Researcher: The target is an ASCH domain-containing protein, or possibly one domain of it. Its site mixes charged side chains, aromatic rings and exposed backbone, so a binder has to replace the water around polar groups while also fitting nonpolar surfaces. We start from a 66-residue minibinder.

Target: MKNLPKMGFHESVVPQVFDGKISTWRLRDHNFKNGDIVAFENSQTEEIFGFGEMTNVTTTTVGQIDLKDKSHYKTYKTRQELIDAFKRHYPAYEITEDTPVFAYTYKFKKEL

Starting binder: NVPEEFVKLVREFVKKNGPQPLKEELFKKELPKVIEIFKKHGKDLDYEEAYKEFLLMYSIVMDEYQ

Modelled complex:
């Protein structure tokens, strides 16, 4: 069996993937390309709960990412709300509007 | 190359404390464990180095919320 690359999701986010979340935002570059198959891991249980086929891999910024993109599931009312949330989540980074964000859009599959 | 035990330590810390403003006192309690984990893997970290490693891993784990 092939060892696919993994992408972790916090256990609270896993239900969102089953409920229509098809985009994830990462500050770490996973180096994925369109067409890559990625195993999705519940980071709390280490269970592989499904797979994502990357359909659109883009780089954007905190300042430009679409706050209302429902494919991400979680939305934000204002740019400042996003900035404040990221400052709490990412203490190792100097979060600004220029901070790169890797947006991974995928087609979710429970099984290959 | 990050020890798996360290990833699990930080994931457990995040589970316990959530996506809250990071309180220095909370993660400072974890630093002796961080130092011990890295020592098992051949790295002697001082407290400042362990702090930096913790903050970086915490940020990596926080990507899992997005």
């Amino acid at each position: 069996m092939k060892n696919l690359p993994k992408m972790g999701f916090h256990e609270s986010v896993v239900p969102q993937v089953f409920d229509g979340k098809i985009s994830t935002w990462r500050l770490r570059d996973h180096n994925f390309k369109n067409g890559d198959i990625v195993a999705f891991e519940n980071s709390q249980t280490e269970e592989i709960f499904g797979f994502g086929e990357m359909t659109n891999v883009t780089t954007t910024t905190v300042g430009q990412i679409d706050l209302k993109d429902k494919s991400h599931y979680k939305t934000y009312k204002t740019r400042q709300e996003l900035i404040d949330a990221f400052k709490r989540h990412y203490p190792a980074y100097e979060i600004t509007e220029d901070t790169p964000v890797f947006a991974y859009t995928y087609k979710f599959k429970k099984e290959l | 190359n990050v020890p798996e035990e360290f990833v699990k330590l930080v994931r457990e810390f995040v589970k316990k404390n959530g996506p809250q403003p990071l309180k220095e006192e909370l993660f400072k309690k974890e630093l002796p464990k961080v130092i011990e984990i890295f020592k098992k893997h051949g790295k002697d970290l001082d407290y400042e180095e362990a702090y930096k490693e913790f903050l970086l891993m915490y940020s990596i784990v926080m990507d899992e919320y997005q």

Modeller: Every structure and effect here comes from computation, and none is confirmed by experiment. Each step is made on the best design so far and compared with it.

Researcher: What does binder Arg11→Leu do?

Modeller: Predicted binding is essentially unchanged. In the first helix, Arg11 forms a salt bridge with target Glu41 and rests against Ser43, whereas leucine only grazes Ser43 and Gln44. The bridge seems dispensable, but with no gain we keep the starting design.

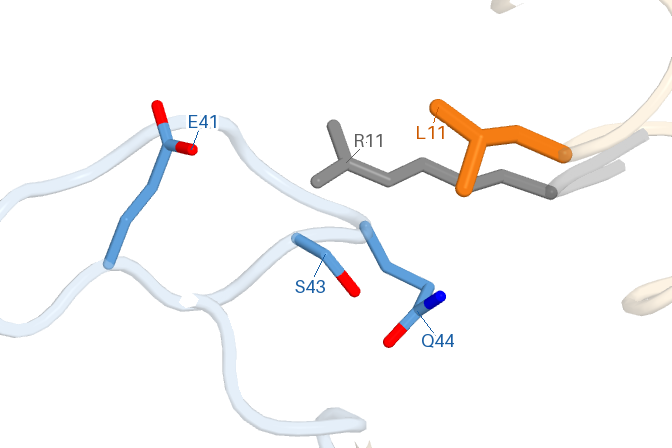
Arg11→Leu beside target Glu41, Ser43 and Gln44, with the old side chain gray, the new one orange and target residues blue. Only one of the repeated predictions is pictured each time, with dashes for its possible hydrogen bonds; the text goes by what most predictions agree on, which may be fewer bonds.

Researcher: And Arg11→Glu, Glu64→Trp and Gln66→Arg together?

Modeller: Predicted binding is sharply reduced, and the variant cannot be placed reliably. Glu64, in the third helix, normally hydrogen-bonds to target Ser43 and the His10 backbone, while the terminal Gln66 lies against target Trp25. Bulkier residues may not fit there, though the effects cannot be separated.

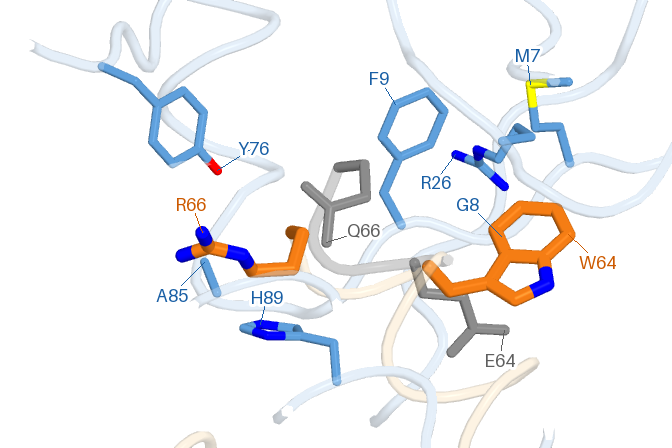
Gln66→Arg and Glu64→Trp, overlaid on the earlier pose near target Gly8, Phe9, Arg26 and His89.

Researcher: What about Lys8→Tyr, Pro19→Glu and Asp63→Thr?

Modeller: They are predicted to diminish binding greatly, leaving the pose uncertain. Lys8 and Pro19 hardly reach the target, but Asp63, in the third helix, hydrogen-bonds to target Tyr90 and the backbone of Leu27 and Arg28. Losing that carboxylate is the likeliest cause.

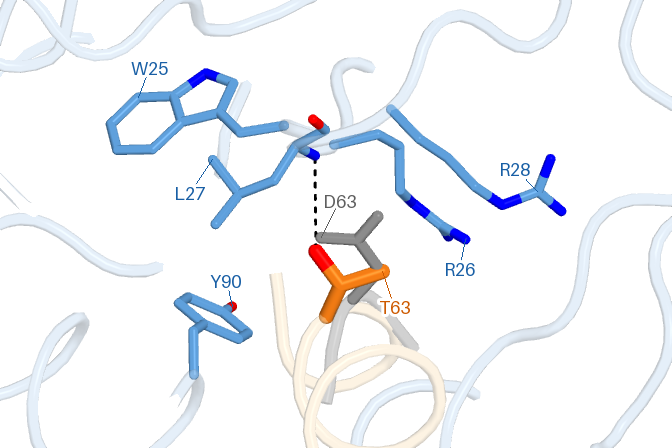
Asp63→Thr near target Arg26, Leu27, Arg28 and Tyr90.

Researcher: Suppose we combine Arg11→Ile, Tyr58→Gln and Tyr65→Arg.

Modeller: Predicted binding is weaker, with no dependable pose. Along with the Arg11 salt bridge, this removes the rings that meet target Pro91 and His10, from positions 58 and 65 respectively. Which loss matters is unclear.

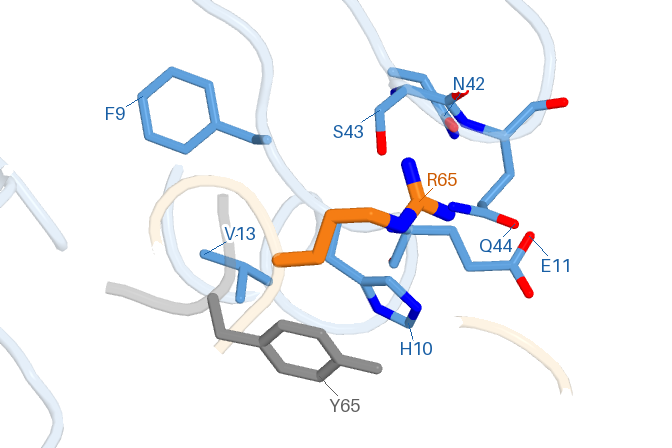
Tyr65→Arg, overlaid on the earlier pose near target His10, Ser43 and Gln44.

Researcher: How do Leu22→Phe, Glu64→Ala and Gln66→Ala fare?

Modeller: Predicted binding is reduced, and the placement is unresolved. Leu22, in a loop, had touched target Pro91. The alanines can still make backbone bonds, but they remove side chains that met target Ser43 and Trp25, which may contribute.

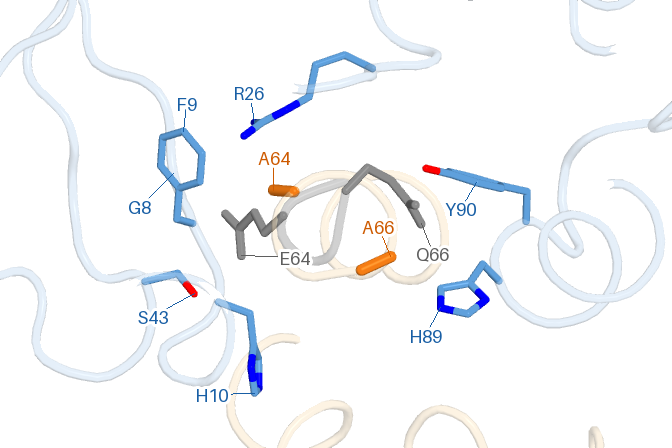
Gln66→Ala and Glu64→Ala, overlaid on the earlier pose near target Gly8, Phe9, His10 and Ser43.

Researcher: What about Asp63→Arg alone?

Modeller: This one substitution makes predicted binding far weaker, and no reliable pose emerges. Aspartate accepts hydrogen bonds in a niche flanked by target Arg26 and Arg28. Arginine is a long, positive donor, so it probably both loses those bonds and repels its neighbours.

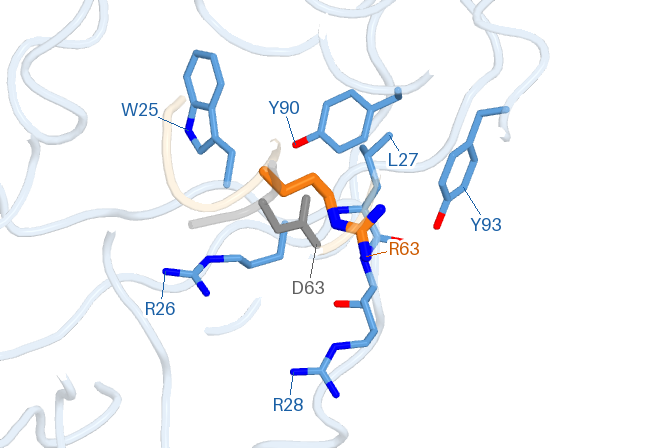
Asp63→Arg, overlaid on the earlier pose near target Arg26, Leu27, Arg28 and Tyr90.

Researcher: And Pro19→Thr, Leu56→Tyr and Asp63→Pro?

Modeller: Predicted binding is again greatly reduced, with the pose in doubt. Pro19 and Leu56 only brush target His89 and Ala92. Proline at 63 removes the carboxylate and may also distort the helix.

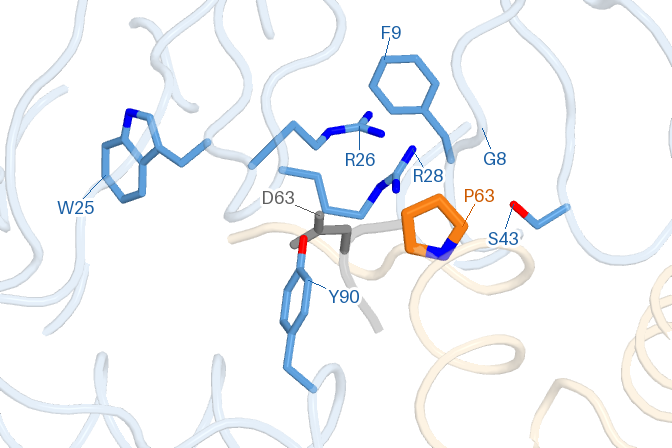
Asp63→Pro near target Trp25, Arg26, Arg28 and Tyr90.

Researcher: What happens with Tyr65→Arg by itself?

Modeller: Predicted binding stays about level. The pose shifts: Arg65 hydrogen-bonds to target Ser43 and takes over Glu64's backbone bond with His10, while Glu64 leaves Gly8 and Phe9. Gains and losses apparently cancel, so the starting design remains the best design so far.

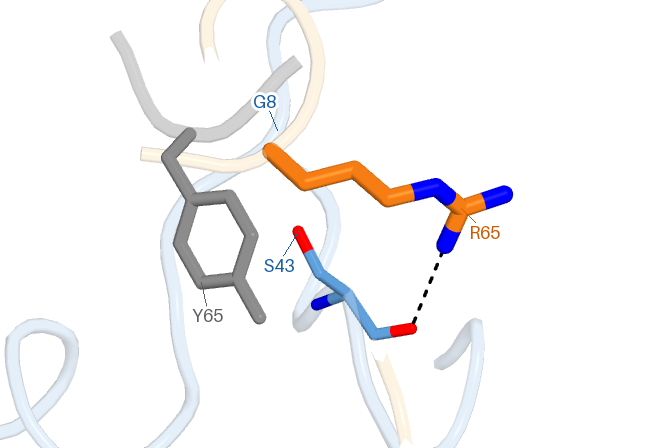
Tyr65→Arg near target Gly8 and Ser43, with the old binder overlaid on the new pose.

Researcher: What about Glu64→Asp?

Modeller: Predicted binding is improved. Asp64 keeps the contacts with target Gly8, Phe9, Ser43 and the His10 backbone, and adds a salt bridge to Arg26. Next door, binder Asp63 gains salt bridges to Arg26 and Arg28 and a hydrogen bond to His30. The shorter side chain seems to let both acids settle against the arginines. This becomes the best design so far.

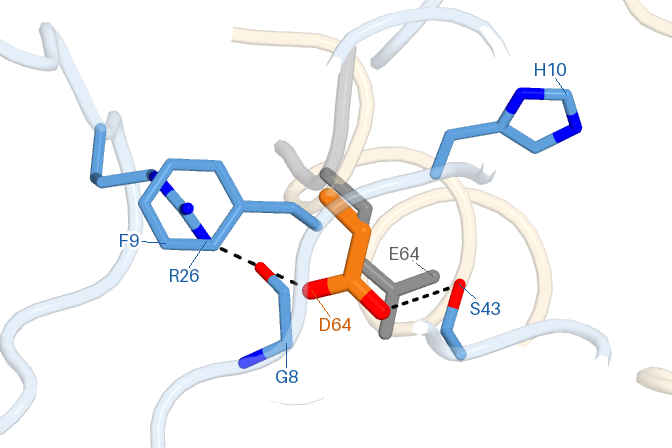
Glu64→Asp among target Gly8, Phe9, His10, Arg26 and Ser43.

Researcher: And Tyr58→Asp on that design?

Modeller: There is no real change in predicted binding. Aspartate still touches target Pro91, so the ring appears optional. Binder Gln66 gains hydrogen bonds to His72 and Tyr76, while Asp63 loses its Arg26 bridge and its bonds to the Leu27 and Arg28 backbone. Tyr58 stays.

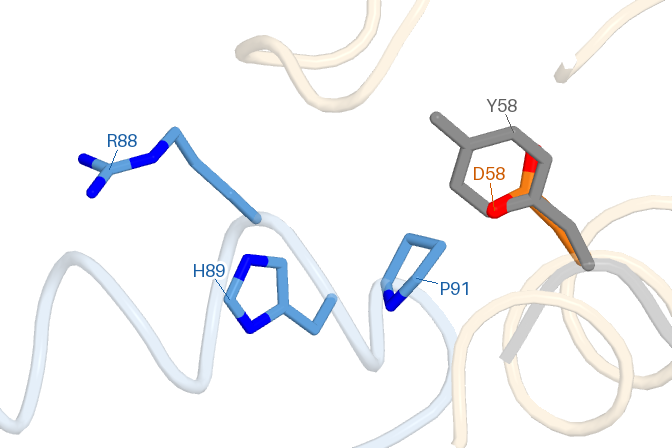
Tyr58→Asp near target Arg88, His89 and Pro91.

Researcher: How about Leu55→Thr, Ile60→Val and Asp64→Glu?

Modeller: Together they are predicted to diminish binding. Thr55 largely withdraws from target Pro91 and Ala92, while Val60 still meets Arg28. With glutamate back at 64, positions 63 and 64 both lose their salt bridges. That mirrors the earlier gain, though the poorer packing at 55 may add to it.

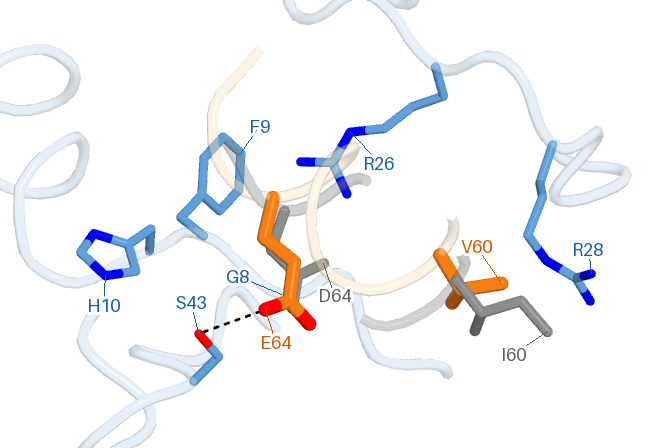
Asp64→Glu and Ile60→Val near target His10, Arg26, Arg28 and Ser43.

Researcher: Take Leu22→Tyr, Met62→Leu, Tyr65→Gly and Gln66→Arg.

Modeller: Predicted binding is much weaker, without a trustworthy pose. In the best design so far, Met62, Tyr65 and Gln66 all contact target His89. Glycine may loosen the helix end, and Arg66 would bring positive charge near target Lys21 and Arg26, but neither effect is isolated.

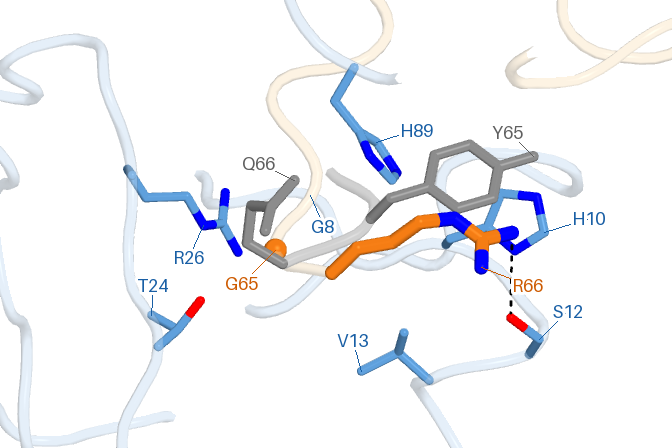
Gln66→Arg and Tyr65→Gly near target His10, Thr24, Arg26 and His89.

Researcher: What do Leu56→Pro, Tyr58→His, Asp64→Ala and Tyr65→Leu give?

Modeller: A steep reduction in predicted binding, and no settled placement. Proline interrupts the helix where Leu56 meets target Ala92. Ala64 cannot pair with Arg26, and Leu65 lacks the hydroxyl for bonding to His10. Any of these could contribute.

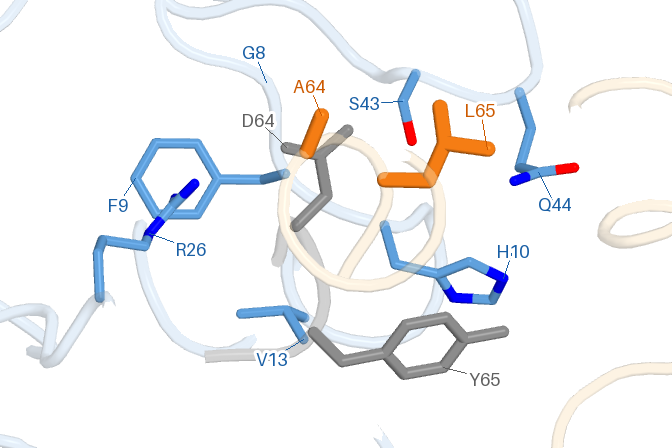
Asp64→Ala and Tyr65→Leu, overlaid on the earlier pose near target His10, Arg26 and Ser43.

Researcher: And Ile60→Glu, Asp63→Met and Gln66→Val?

Modeller: Predicted binding is heavily reduced, and the pose is undetermined. Met63 and Val66 put nonpolar groups where polar ones bonded to target Arg26, Arg28 and His89. An acid at 60, beside Arg28, evidently does not compensate.

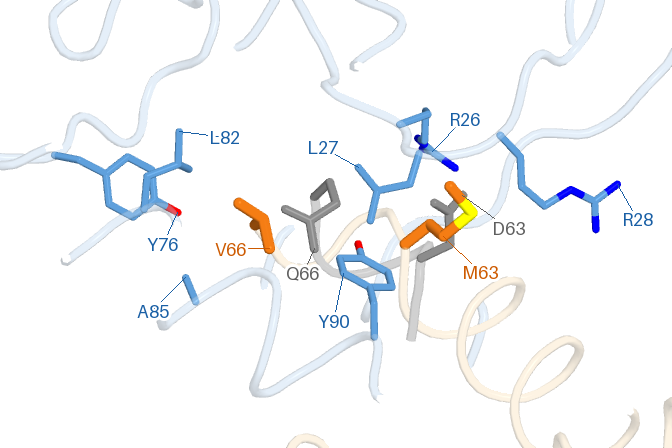
Gln66→Val and Asp63→Met near target Arg26, Leu27, Arg28 and Tyr90.

Researcher: What does Ile60→Val do alone?

Modeller: It leaves predicted binding effectively the same. Both side chains rest on target Arg28, so the extra carbon seems to add little. The substitution is not carried forward from this step.

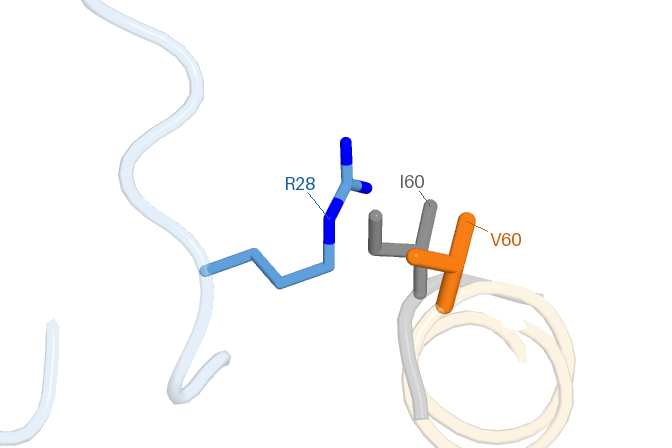
Ile60→Val beside target Arg28.

Researcher: And Gly18→Ala, Ile60→Val and Gln66→Asn together?

Modeller: These are predicted to boost binding, and all enter the best design so far. Asn66 keeps its backbone bonds to target Lys21, Thr24 and His72 and its hydrogen bond to His89. It gives up packing around Trp25 and Phe86 but gains a hydrogen bond to Tyr90. Val60 was neutral alone, which points to Asn66 or Ala18. The latter makes no lasting target contact but might stiffen its loop.

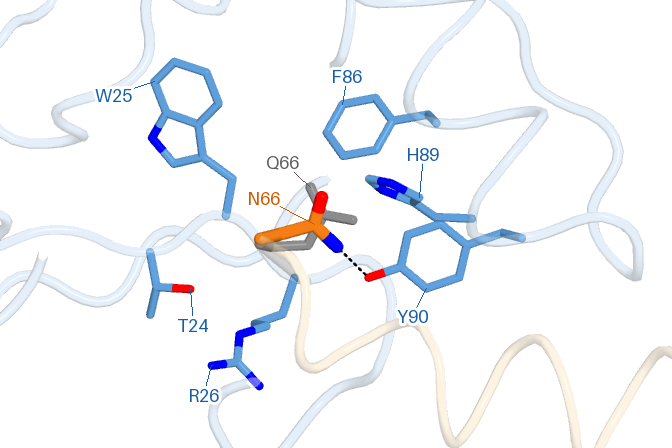
Gln66→Asn among target Thr24, Trp25, Phe86, His89 and Tyr90.

Researcher: What about Asp63→Glu, Asp64→Glu and Asn66→Glu?

Modeller: Predicted binding is weaker. Positions 63 and 64 remain acidic, yet lose their salt bridges to the target arginines. Glu66 trades hydrogen bonds with target His89 and Tyr90 for His72 and Tyr76. Charge alone seems insufficient, although this combination does not show which lengthening is costly.

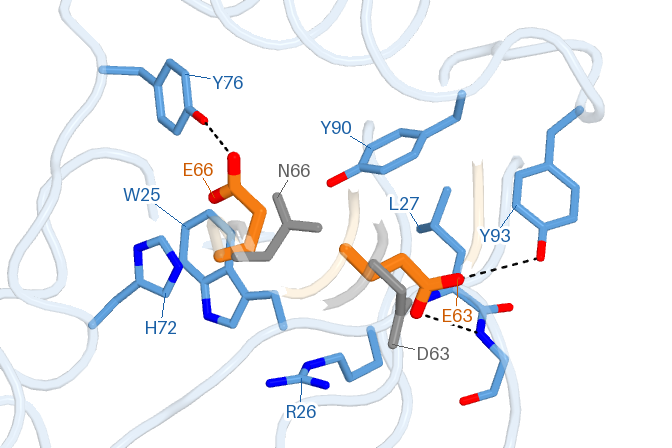
Asn66→Glu and Asp63→Glu near target Arg26, Arg28, His72, Tyr76 and Tyr90.

Researcher: How do Met62→Leu, Asp64→Leu and Tyr65→Trp fare?

Modeller: They are predicted to diminish binding severely, with no credible pose. Leu64 cannot reproduce aspartate's polar bonds to target Arg26 and Ser43. The other substitutions reshape the surface facing His10 and His89, so the cause may be shared.

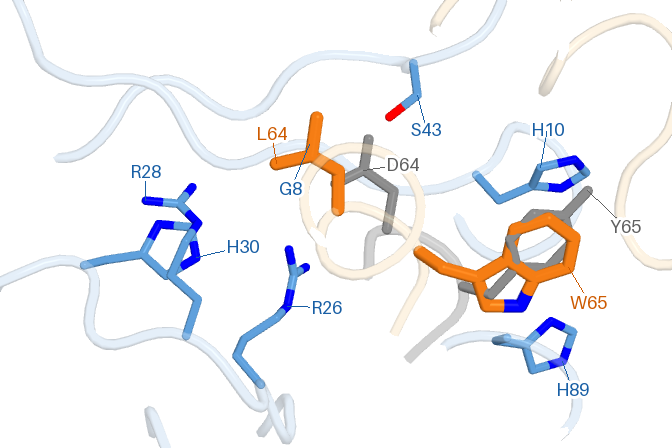
Asp64→Leu and Tyr65→Trp near target His10, Arg26, Ser43 and His89.

Researcher: And Arg11→Lys, Asp46→Thr, Met57→Glu and Asp63→Glu?

Modeller: Predicted binding is stronger, and we keep all four. With Asp64 beside it, Glu63 preserves the salt bridges to target Arg26 and Arg28 and the surrounding hydrogen bonds. Asn66 adds a bond to the Trp25 backbone. Lys11 loses the bridge Arg11 had come to form with target Glu46, and binder Thr46 and Glu57 make no lasting target contact. The contacts do not clearly explain the gain.

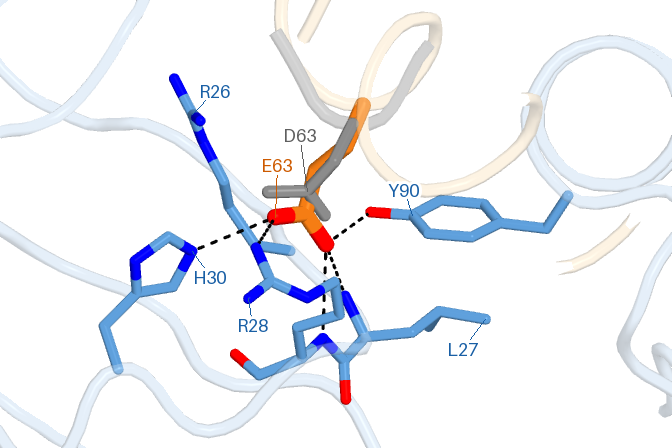
Asp63→Glu among target Arg26, Leu27, Arg28, His30 and Tyr90.

Researcher: Which design comes out best overall?

Modeller: That one, with a confidently modelled interface and far stronger predicted binding than the start. It carries Arg11→Lys, Gly18→Ala, Asp46→Thr, Met57→Glu, Ile60→Val, Asp63→Glu, Glu64→Asp and Gln66→Asn.

Final binder: NVPEEFVKLVKEFVKKNAPQPLKEELFKKELPKVIEIFKKHGKDLTYEEAYKEFLLEYSVVMEDYN

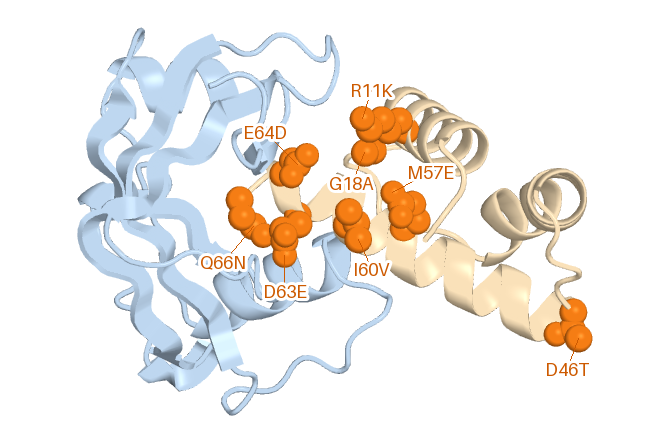
The final complex, with the target pale blue, the binder pale orange and side chains that differ from the start as orange spheres.

Researcher: So what does this target want from a binder?

Modeller: The predictions favor an interface carried by the third helix and the chain's end. Binder position 63 needs an acid, aspartate or glutamate, to engage target Arg26, Arg28, His30, Tyr90 and the nearby backbone. Position 64 does best with aspartate, which reaches Arg26 and Ser43 and appears to help position 63 form its salt bridges. At 66, the best designs have a small amide that bonds to His89 and Tyr90.

Around that polar core, binder Leu22, Leu55, Leu56, Ser59 and Met62 cover the target stretch from His89 to Tyr93, and Tyr65 meets His10, though these roles are less directly tested. Positions 11, 58, 60 and 65 each tolerate the single substitution tried.

Above all, the predictions argue against positive charge at 63. With less certainty, since the substitutions come in groups, they also disfavor uncharged residues at 63 or 64, arginine at 66, and proline or glycine in the third helix.